# Editing an antibody Fv against a Vibrio HTH cro/C1-type domain-containing protein

Target sequence: MQPNNVNALPSSSDLTSSSTCQLINELRSKRNRINMSQEDLASFCDTSASHISKIENLRVVPRLDTFLRMCLALNVEVTILTR

Starting heavy chain (HC) and light chain (LC), each numbered sequentially: VH: EVQLQESGPSLVKPSQTLSLTCSVTGDSVTSKNWSWIRKFPGNKLEYMGYIESSGSTEYHPSLKSRISITRDTSKNQYYLQLNSVTTEDTATYYCASGPSRVWGAGTTVTVSS VL: DIVLTQSPATLSVTPGDSVSLSCRASQSVGKLLHWYQQKSHESPRLLIKYASTRESGIPSRFSGSGSGTDFTLSINSVETEDFGMYFCQQLVQFPYTFGGGTKLEIK

Structure prediction before any mutation:
């Protein structure tokens, strides 16, 4: 048992991980809606279908360049909104 | 190998309901999205709608009031129902996998008195 | 709806010629564009997926290029079996619209 899990506030990395999972799930949903295979997406991203599968199953966090290639393949624009 | 075959009437009278069946072999009707597409005289293609693996549907806005796409997983089939047809619905109707990767052979439906 | 405009409407060529078919989108579709071939009395066949990726089993004389709004299907050294209709389709937003087609015919 990890005592920090019971009494600690989420760290900034925990919040980042939640946002990352949300973004990956949105990309997976987009891929599925157009019946794009993981192999097709992998080819677009210059990576393996196994790597795409691990990303979509939330087993690895993609590098930013891989994430942006996935967005480009799915015609998803990424922008930074300043407050 | 995924194969798709349309079946249904070749002649339907105006105001009636057009009902078509797509029989899917080589894949499950629940494994991906399945579509209905039609080709009008003059070679114009229209993407009518699809049913997702989840069972959710999306329909072309111009058809939304009179179209229905359903499926029967035990028969591995999905269906098009188009109500209140007019002569403008005369077309060759195709079923297709996903947005349109694999197409059926097509069936020509004429709407005429 | 995203409108796809194909040109020319008809292209008359002699076997052995190389040709290019144009598809222009009314707004950016990125690389989410497919090319199909439909011969007389056949259903459409996917040729090029995602603007530039050849579908398995498609001869290397077929190639696709472009992104955003301007796309080209190229056929290097047209063969007699290549005559027929060619359609583009966008996959960015529903309805996944098609272009009006280009008829490739023998001169």
């Amino acid at each position: 048992m990890q005592p920090n899990n019971v009494n600690a506030l989420p760290s900034s990395s925990d919040l980042t991980s939640s946002s990352t999972c949300q973004l990956i799930n949105e990309l997976r949903s987009k891929r599925n809606r157009i019946n794009m295979s993981q192999e097709d997406l992998a080819s677009f991203c210059d990576t393996s279908a196994s790597h795409i599968s691990k990303i979509e199953n939330l087993r690895v966090v993609p590098r930013l360049d891989t994430f942006l290639r996935m967005c480009l393949a799915l015609n998803v624009e990424v922008t930074i909104l300043t407050r | 190998e995924v194969q798709l075959q349309e079946s249904g009437p070749s002649l339907v009278k105006p105001s009636q309901t057009l009902s078509l069946t797509c029989s899917v072999t080589g894949d499950s009707v629940t494994s991906k999205n399945w579509s209905w597409i039609r080709k009008f005289p003059g070679n114009k293609l229209e993407y009518m709608g699809y049913i997702e693996s989840s069972g959710s549907t999306e329909y072309h806005p111009s058809l939304k009031s009179r179209i229905s796409i359903t499926r029967d997983t035990s028969k591995n089939q999905y269906y098009l129902q188009l109500n209140s047809v007019t002569t403008e619905d005369t077309a060759t109707y195709y079923c297709a996998s996903g947005p349109s990767r694999v197409w059926g052979a097509g069936t020509t439906v004429t709407v005429s008195s | 709806d995203i409108v796809l405009t194909q040109s020319p409407a008809t292209l008359s060529v002699t076997p052995g010629d190389s040709v290019s078919l144009s598809c222009r989108a009314s707004q950016s579709v990125g690389k989410l564009l497919h090319w199909y071939q439909q011969k007389s009395h056949e259903s459409p066949r996917l040729l090029i997926k995602y603007a530039s990726t050849r579908e398995s089993g498609i001869p290397s004389r077929f190639s696709g290029s472009g992104s955003g709004t301007d796309f080209t299907l190229s056929i290097n050294s047209v063969e007699t079996e290549d005559f027929g209709m060619y359609f583009c389709q966008q996959l960015v937003q529903f309805p996944y619209t098609f272009g009006g087609g280009t008829k490739l015919e023998i001169k």

All structures and changes in binding described here were computed, not measured.

## Candidate 1: LC S28A and Y50W

LC Ser28 grazed target Asn75, while LC Tyr50, in CDR-L2, lay against target Met36, Asp40 and Phe44. With alanine and tryptophan in their places, predicted affinity was about the same, and the starting design remained the template for further edits.

Tryptophan also reached target Ile34 and Asn35 and hydrogen-bonded to Asp40. However, HC Asn33 lost its backbone hydrogen bond to target Asn35, and LC Lys49 its packing against target Asp40, so gains and losses may have cancelled.

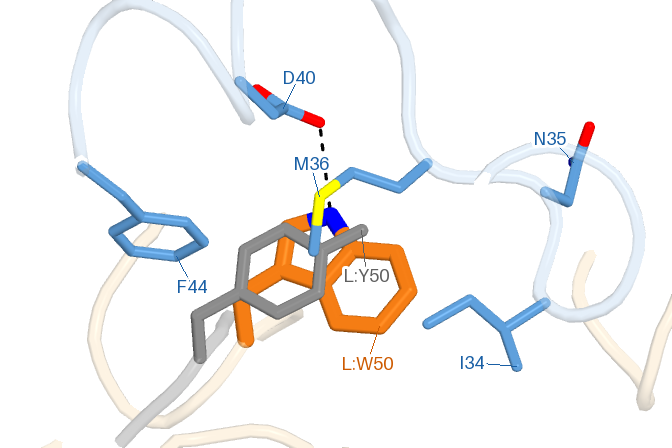
LC Y50W, with the old side chain in gray, the new in orange, and target Ile34, Asn35, Met36, Asp40 and Phe44 in blue. Here and below, any dashes link polar atoms that lie close in one sampled model; the text goes by what most predictions agree on, which may be fewer bonds.

## Candidate 2: LC S28T and Y50H

Threonine replaced LC Ser28 near target Asn75, and histidine replaced LC Tyr50 over target Met36, Asp40 and Phe44. The modelled interaction became far weaker. No reliable pose emerged, but the smaller, more polar histidine ring may have covered the methionine and phenylalanine poorly.

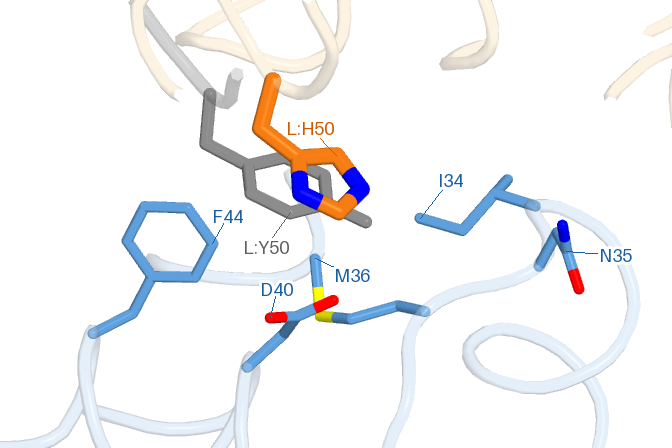
LC Y50H beside target Met36, Asp40 and Phe44.

## Candidate 3: LC L32S and Y96R

LC Leu32, in CDR-L1, rested on target Ile34, Leu74 and Asn75, and LC Tyr96, in CDR-L3, brushed target Arg33 and Ile34. Changing them to serine and arginine lowered predicted affinity sharply.

The complex could not be modelled with confidence. Serine plausibly gave up hydrophobic packing, and arginine may have been repelled by target Arg33.

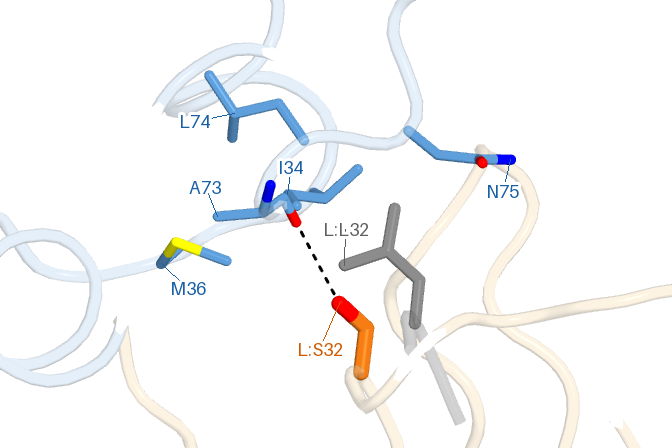
LC L32S near target Ile34, Leu74 and Asn75.

## Candidate 4: LC K31S and L32M

LC Lys31, which leaned on target Phe44, became serine, and LC Leu32, against target Ile34, Leu74 and Asn75, became methionine. Predicted affinity was lower, and the pose uncertain. Serine lacks the long aliphatic stem that lysine can lay against a ring, and flexible methionine may have fitted less well than leucine.

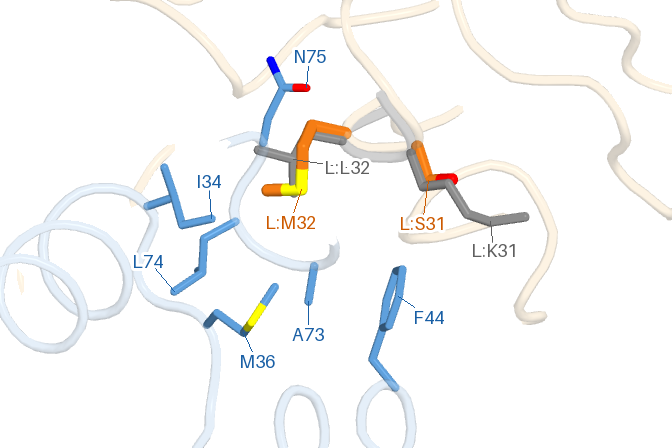
LC L32M and K31S with target Ile34, Phe44, Leu74 and Asn75.

## Candidate 5: HC K32L and LC Y50Q

Leucine replaced HC Lys32, a CDR-H1 residue touching target Asn35, and glutamine replaced LC Tyr50 on target Met36, Asp40 and Phe44. The result was a much weaker modelled interaction, with no dependable structure. Losing the aromatic ring was one possible cause, though the HC edit could have contributed.

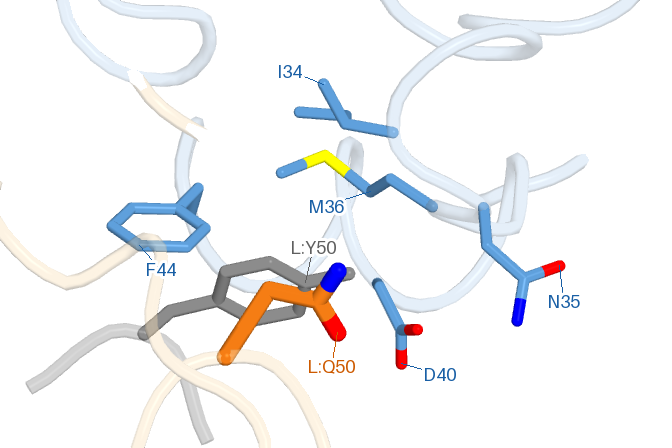
LC Y50Q alongside target Met36, Asp40 and Phe44.

## Candidate 6: LC Y50A and V92P

LC Tyr50, covering target Met36, Asp40 and Phe44, became alanine, and LC Val92, against target Asn75, became proline. Predicted affinity fell far below the template's. The new contacts could not be established, but alanine offers little packing surface, and proline may have distorted the CDR-L3 backbone.

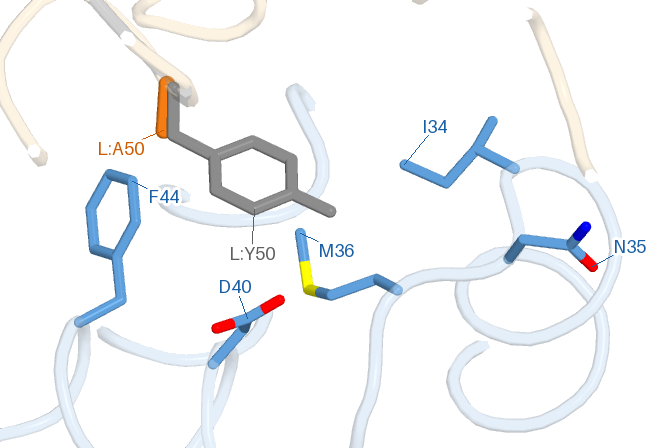
LC Y50A laid onto the template's pose, with target Met36, Asp40 and Phe44.

## Candidate 7: LC V92Y

A single edit put tyrosine in place of LC Val92, which sat against target Asn75. The modelled interaction weakened, and the binder's placement was unclear. A bulky ring may not have fitted the space that compact valine occupied.

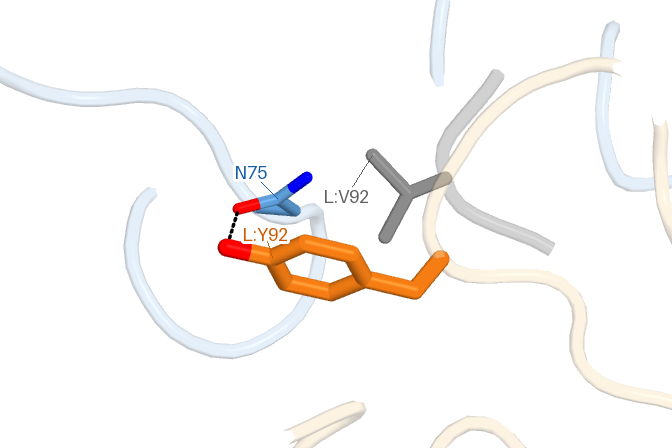
LC V92Y next to target Asn75.

## Candidate 8: LC G30Y and L32Y

LC Gly30 made a backbone hydrogen bond to target Asn75, and LC Leu32 contacted target Ile34, Leu74 and Asn75. With tyrosine at both positions, predicted affinity was much lower.

No trustworthy pose was found. The large rings may have crowded CDR-L1, or the loop may have needed a backbone shape that glycine adopts more easily than other residues.

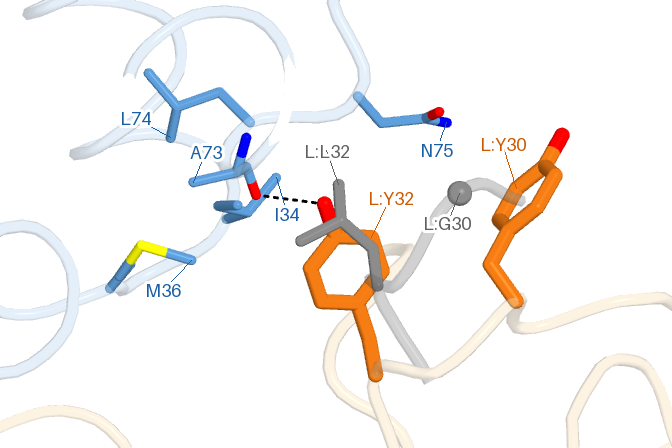
LC L32Y and G30Y with target Ile34, Leu74 and Asn75.

## Candidate 9: HC S100G and LC S28F

HC Ser100, in CDR-H3, had no lasting target contact and became glycine, while LC Ser28, at the fringe of target Asn75, became phenylalanine. The modelled interaction grew stronger, and this candidate replaced the starting design as the template.

LC Phe28 packed against target Asn75, whose flat amide can lie along a ring. HC Gly100 made no steady contact, and HC Pro99 lost its packing with target Asn35. The added ring was a plausible source of the gain, but an effect of glycine on loop shape could not be excluded.

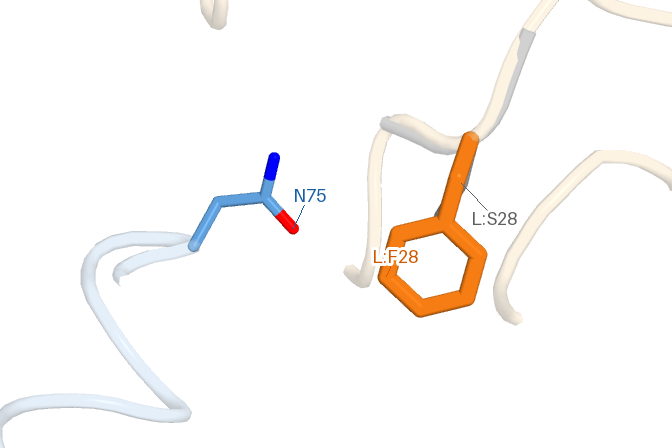
LC S28F beside target Asn75.

## Candidate 10: HC E58D

HC Glu58, in CDR-H2, made no consistent contact with the target and was shortened to aspartate. Predicted affinity was essentially unchanged, so the edit was not kept. Aspartate preserved the charge and likewise found no steady partner, which probably explained the indifference.

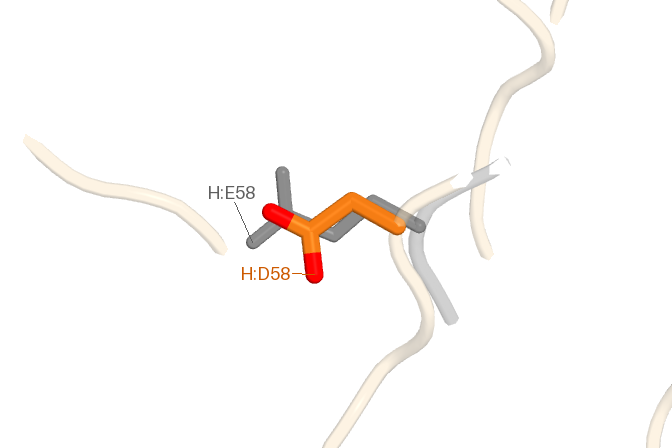
HC E58D, with no target residue close enough to be drawn.

## Candidate 11: HC R101L

Leucine replaced HC Arg101, a CDR-H3 residue with no stable hold on the target. Predicted affinity rose, and the edit joined the template.

HC Leu101 settled against target Asn35. As the only edit, it accounted for the gain, probably because a shorter, uncharged side chain could pack on this target loop without the cost of stripping water from a charge.

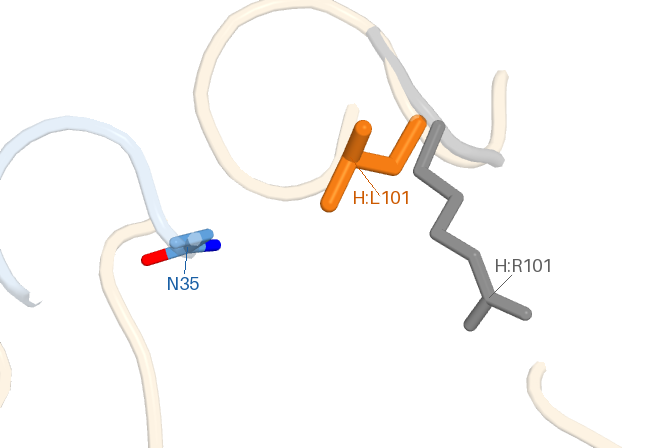
HC R101L near target Asn35.

## Candidate 12: HC E52L and LC L32M

HC Glu52, without a steady target contact, became leucine, and LC Leu32, which in this template lay on target Leu74 and Asn75, became methionine. The modelled interaction was weaker, and neither edit was retained.

HC Leu52 only skimmed target Arg33, and HC Asn33 gained a hydrogen bond to target Asn35. LC Met32 packed against target Ile34, Met36 and Leu74 but no longer Asn75. These contacts did not clearly explain the decline, although methionine here had also accompanied the loss in candidate 4.

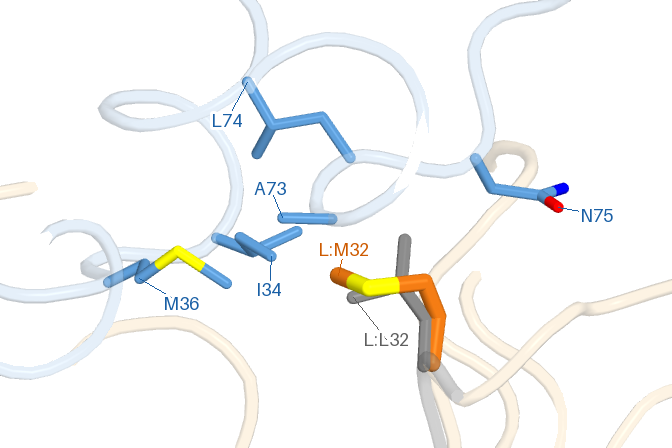
LC L32M with target Ile34, Met36, Leu74 and Asn75.

## Candidate 13: LC V29I and Y96D

LC Val29, in glancing contact with target Asn75, became isoleucine, and LC Tyr96, by now resting on target Ile34, became aspartate. Predicted affinity was far higher, and both edits were carried forward.

LC Asp96 formed a salt bridge with target Arg33. That arginine also gained packing from HC Tyr50 and a backbone hydrogen bond from LC Leu91, while HC Lys32 regained contact with target Asn35. LC Ile29 stayed marginal. Charge pairing was therefore the likelier cause, consistent with the loss when arginine occupied LC position 96, although neither edit was tested alone.

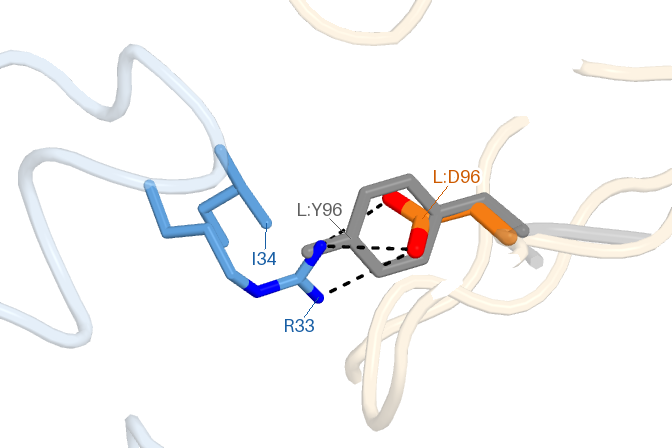
LC Y96D beside target Arg33 and Ile34.

## Candidate 14: HC P99V and L101I

In CDR-H3, HC Pro99 touched target Ile34, and HC Leu101 touched target Asn35. Substituting valine and isoleucine weakened the modelled interaction, so the template stood.

The new residues kept those partners, HC Val99 added a backbone hydrogen bond to target Asn35, and LC Leu32 reached target Ile34. But HC Asn33 lost its hydrogen bonds to the backbone of target Asn32 and Arg33, and HC Lys32 came off target Asn35. Altering CDR-H3 may have displaced the neighbouring CDR-H1.

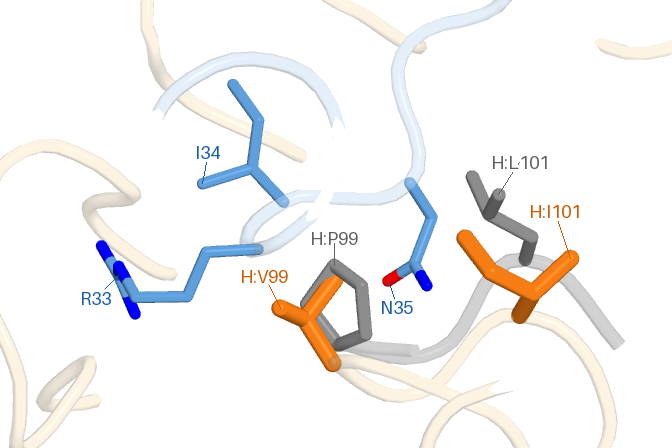
HC P99V and L101I with target Arg33, Ile34 and Asn35.

## Candidate 15: LC G30K and Y50F

Lysine replaced LC Gly30, whose backbone bonded to target Asn75, and phenylalanine replaced LC Tyr50 on target Met36, Asp40 and Phe44. Predicted affinity dropped steeply, and the edits were discarded.

LC Lys30 lay against target Leu72 and lacked the bond to Asn75, whereas LC Phe50 kept tyrosine's partners and added target Ile34. HC Pro99 reached target Asn35, and LC Val92 made a backbone hydrogen bond to target Lys30, but the same CDR-H1 contacts disappeared as in candidate 14. A side chain at LC position 30 may have shifted the binder, though the missing tyrosine hydroxyl could also have mattered.

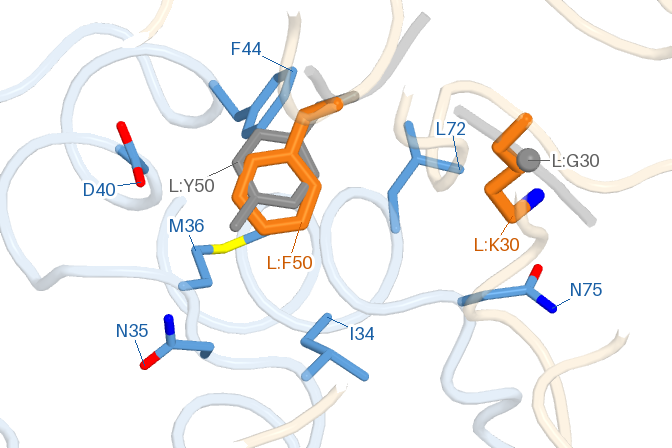
LC Y50F and G30K with target Met36, Asp40, Phe44, Leu72 and Asn75.

## The design with HC S100G and R101L and LC S28F, V29I and Y96D

Candidate 13 was the best overall, with a confidently modelled interface and far higher predicted affinity than the starting design.

Final sequence: VH: EVQLQESGPSLVKPSQTLSLTCSVTGDSVTSKNWSWIRKFPGNKLEYMGYIESSGSTEYHPSLKSRISITRDTSKNQYYLQLNSVTTEDTATYYCASGPGLVWGAGTTVTVSS VL: DIVLTQSPATLSVTPGDSVSLSCRASQFIGKLLHWYQQKSHESPRLLIKYASTRESGIPSRFSGSGSGTDFTLSINSVETEDFGMYFCQQLVQFPDTFGGGTKLEIK

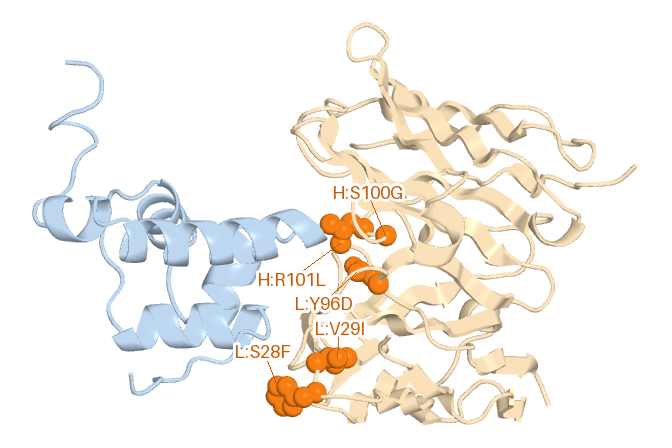
The whole final complex, with the target in pale blue, the binder in pale orange and side chains that differ from the start as orange spheres.

The predictions favored a binder that held the target from Asn32 to Asn35. An acidic residue at LC 96 paired with target Arg33, supported by HC Tyr50 and LC Leu91. HC Asn33 supplied hydrogen bonds, HC Pro99 covered target Ile34, and HC Lys32 and a leucine at HC 101 packed against target Asn35.

Around target Leu74 and Asn75, they favored an aromatic ring at LC 28, glycine at LC 30, leucine at LC 32 and compact valine at LC 92. Target Met36, Asp40 and Phe44 were best served by tyrosine or tryptophan at LC 50, with LC Lys31 against the phenylalanine and LC Lys49 salt-bridged to the aspartate.

The predictions argued against tyrosine at LC 92 and, less certainly because the edits came in pairs, against smaller residues at LC 50, a positive charge at LC 96, replacing LC Gly30 or Leu32, and adding contacts at the expense of the hydrogen bonds from HC Asn33 to the target's backbone.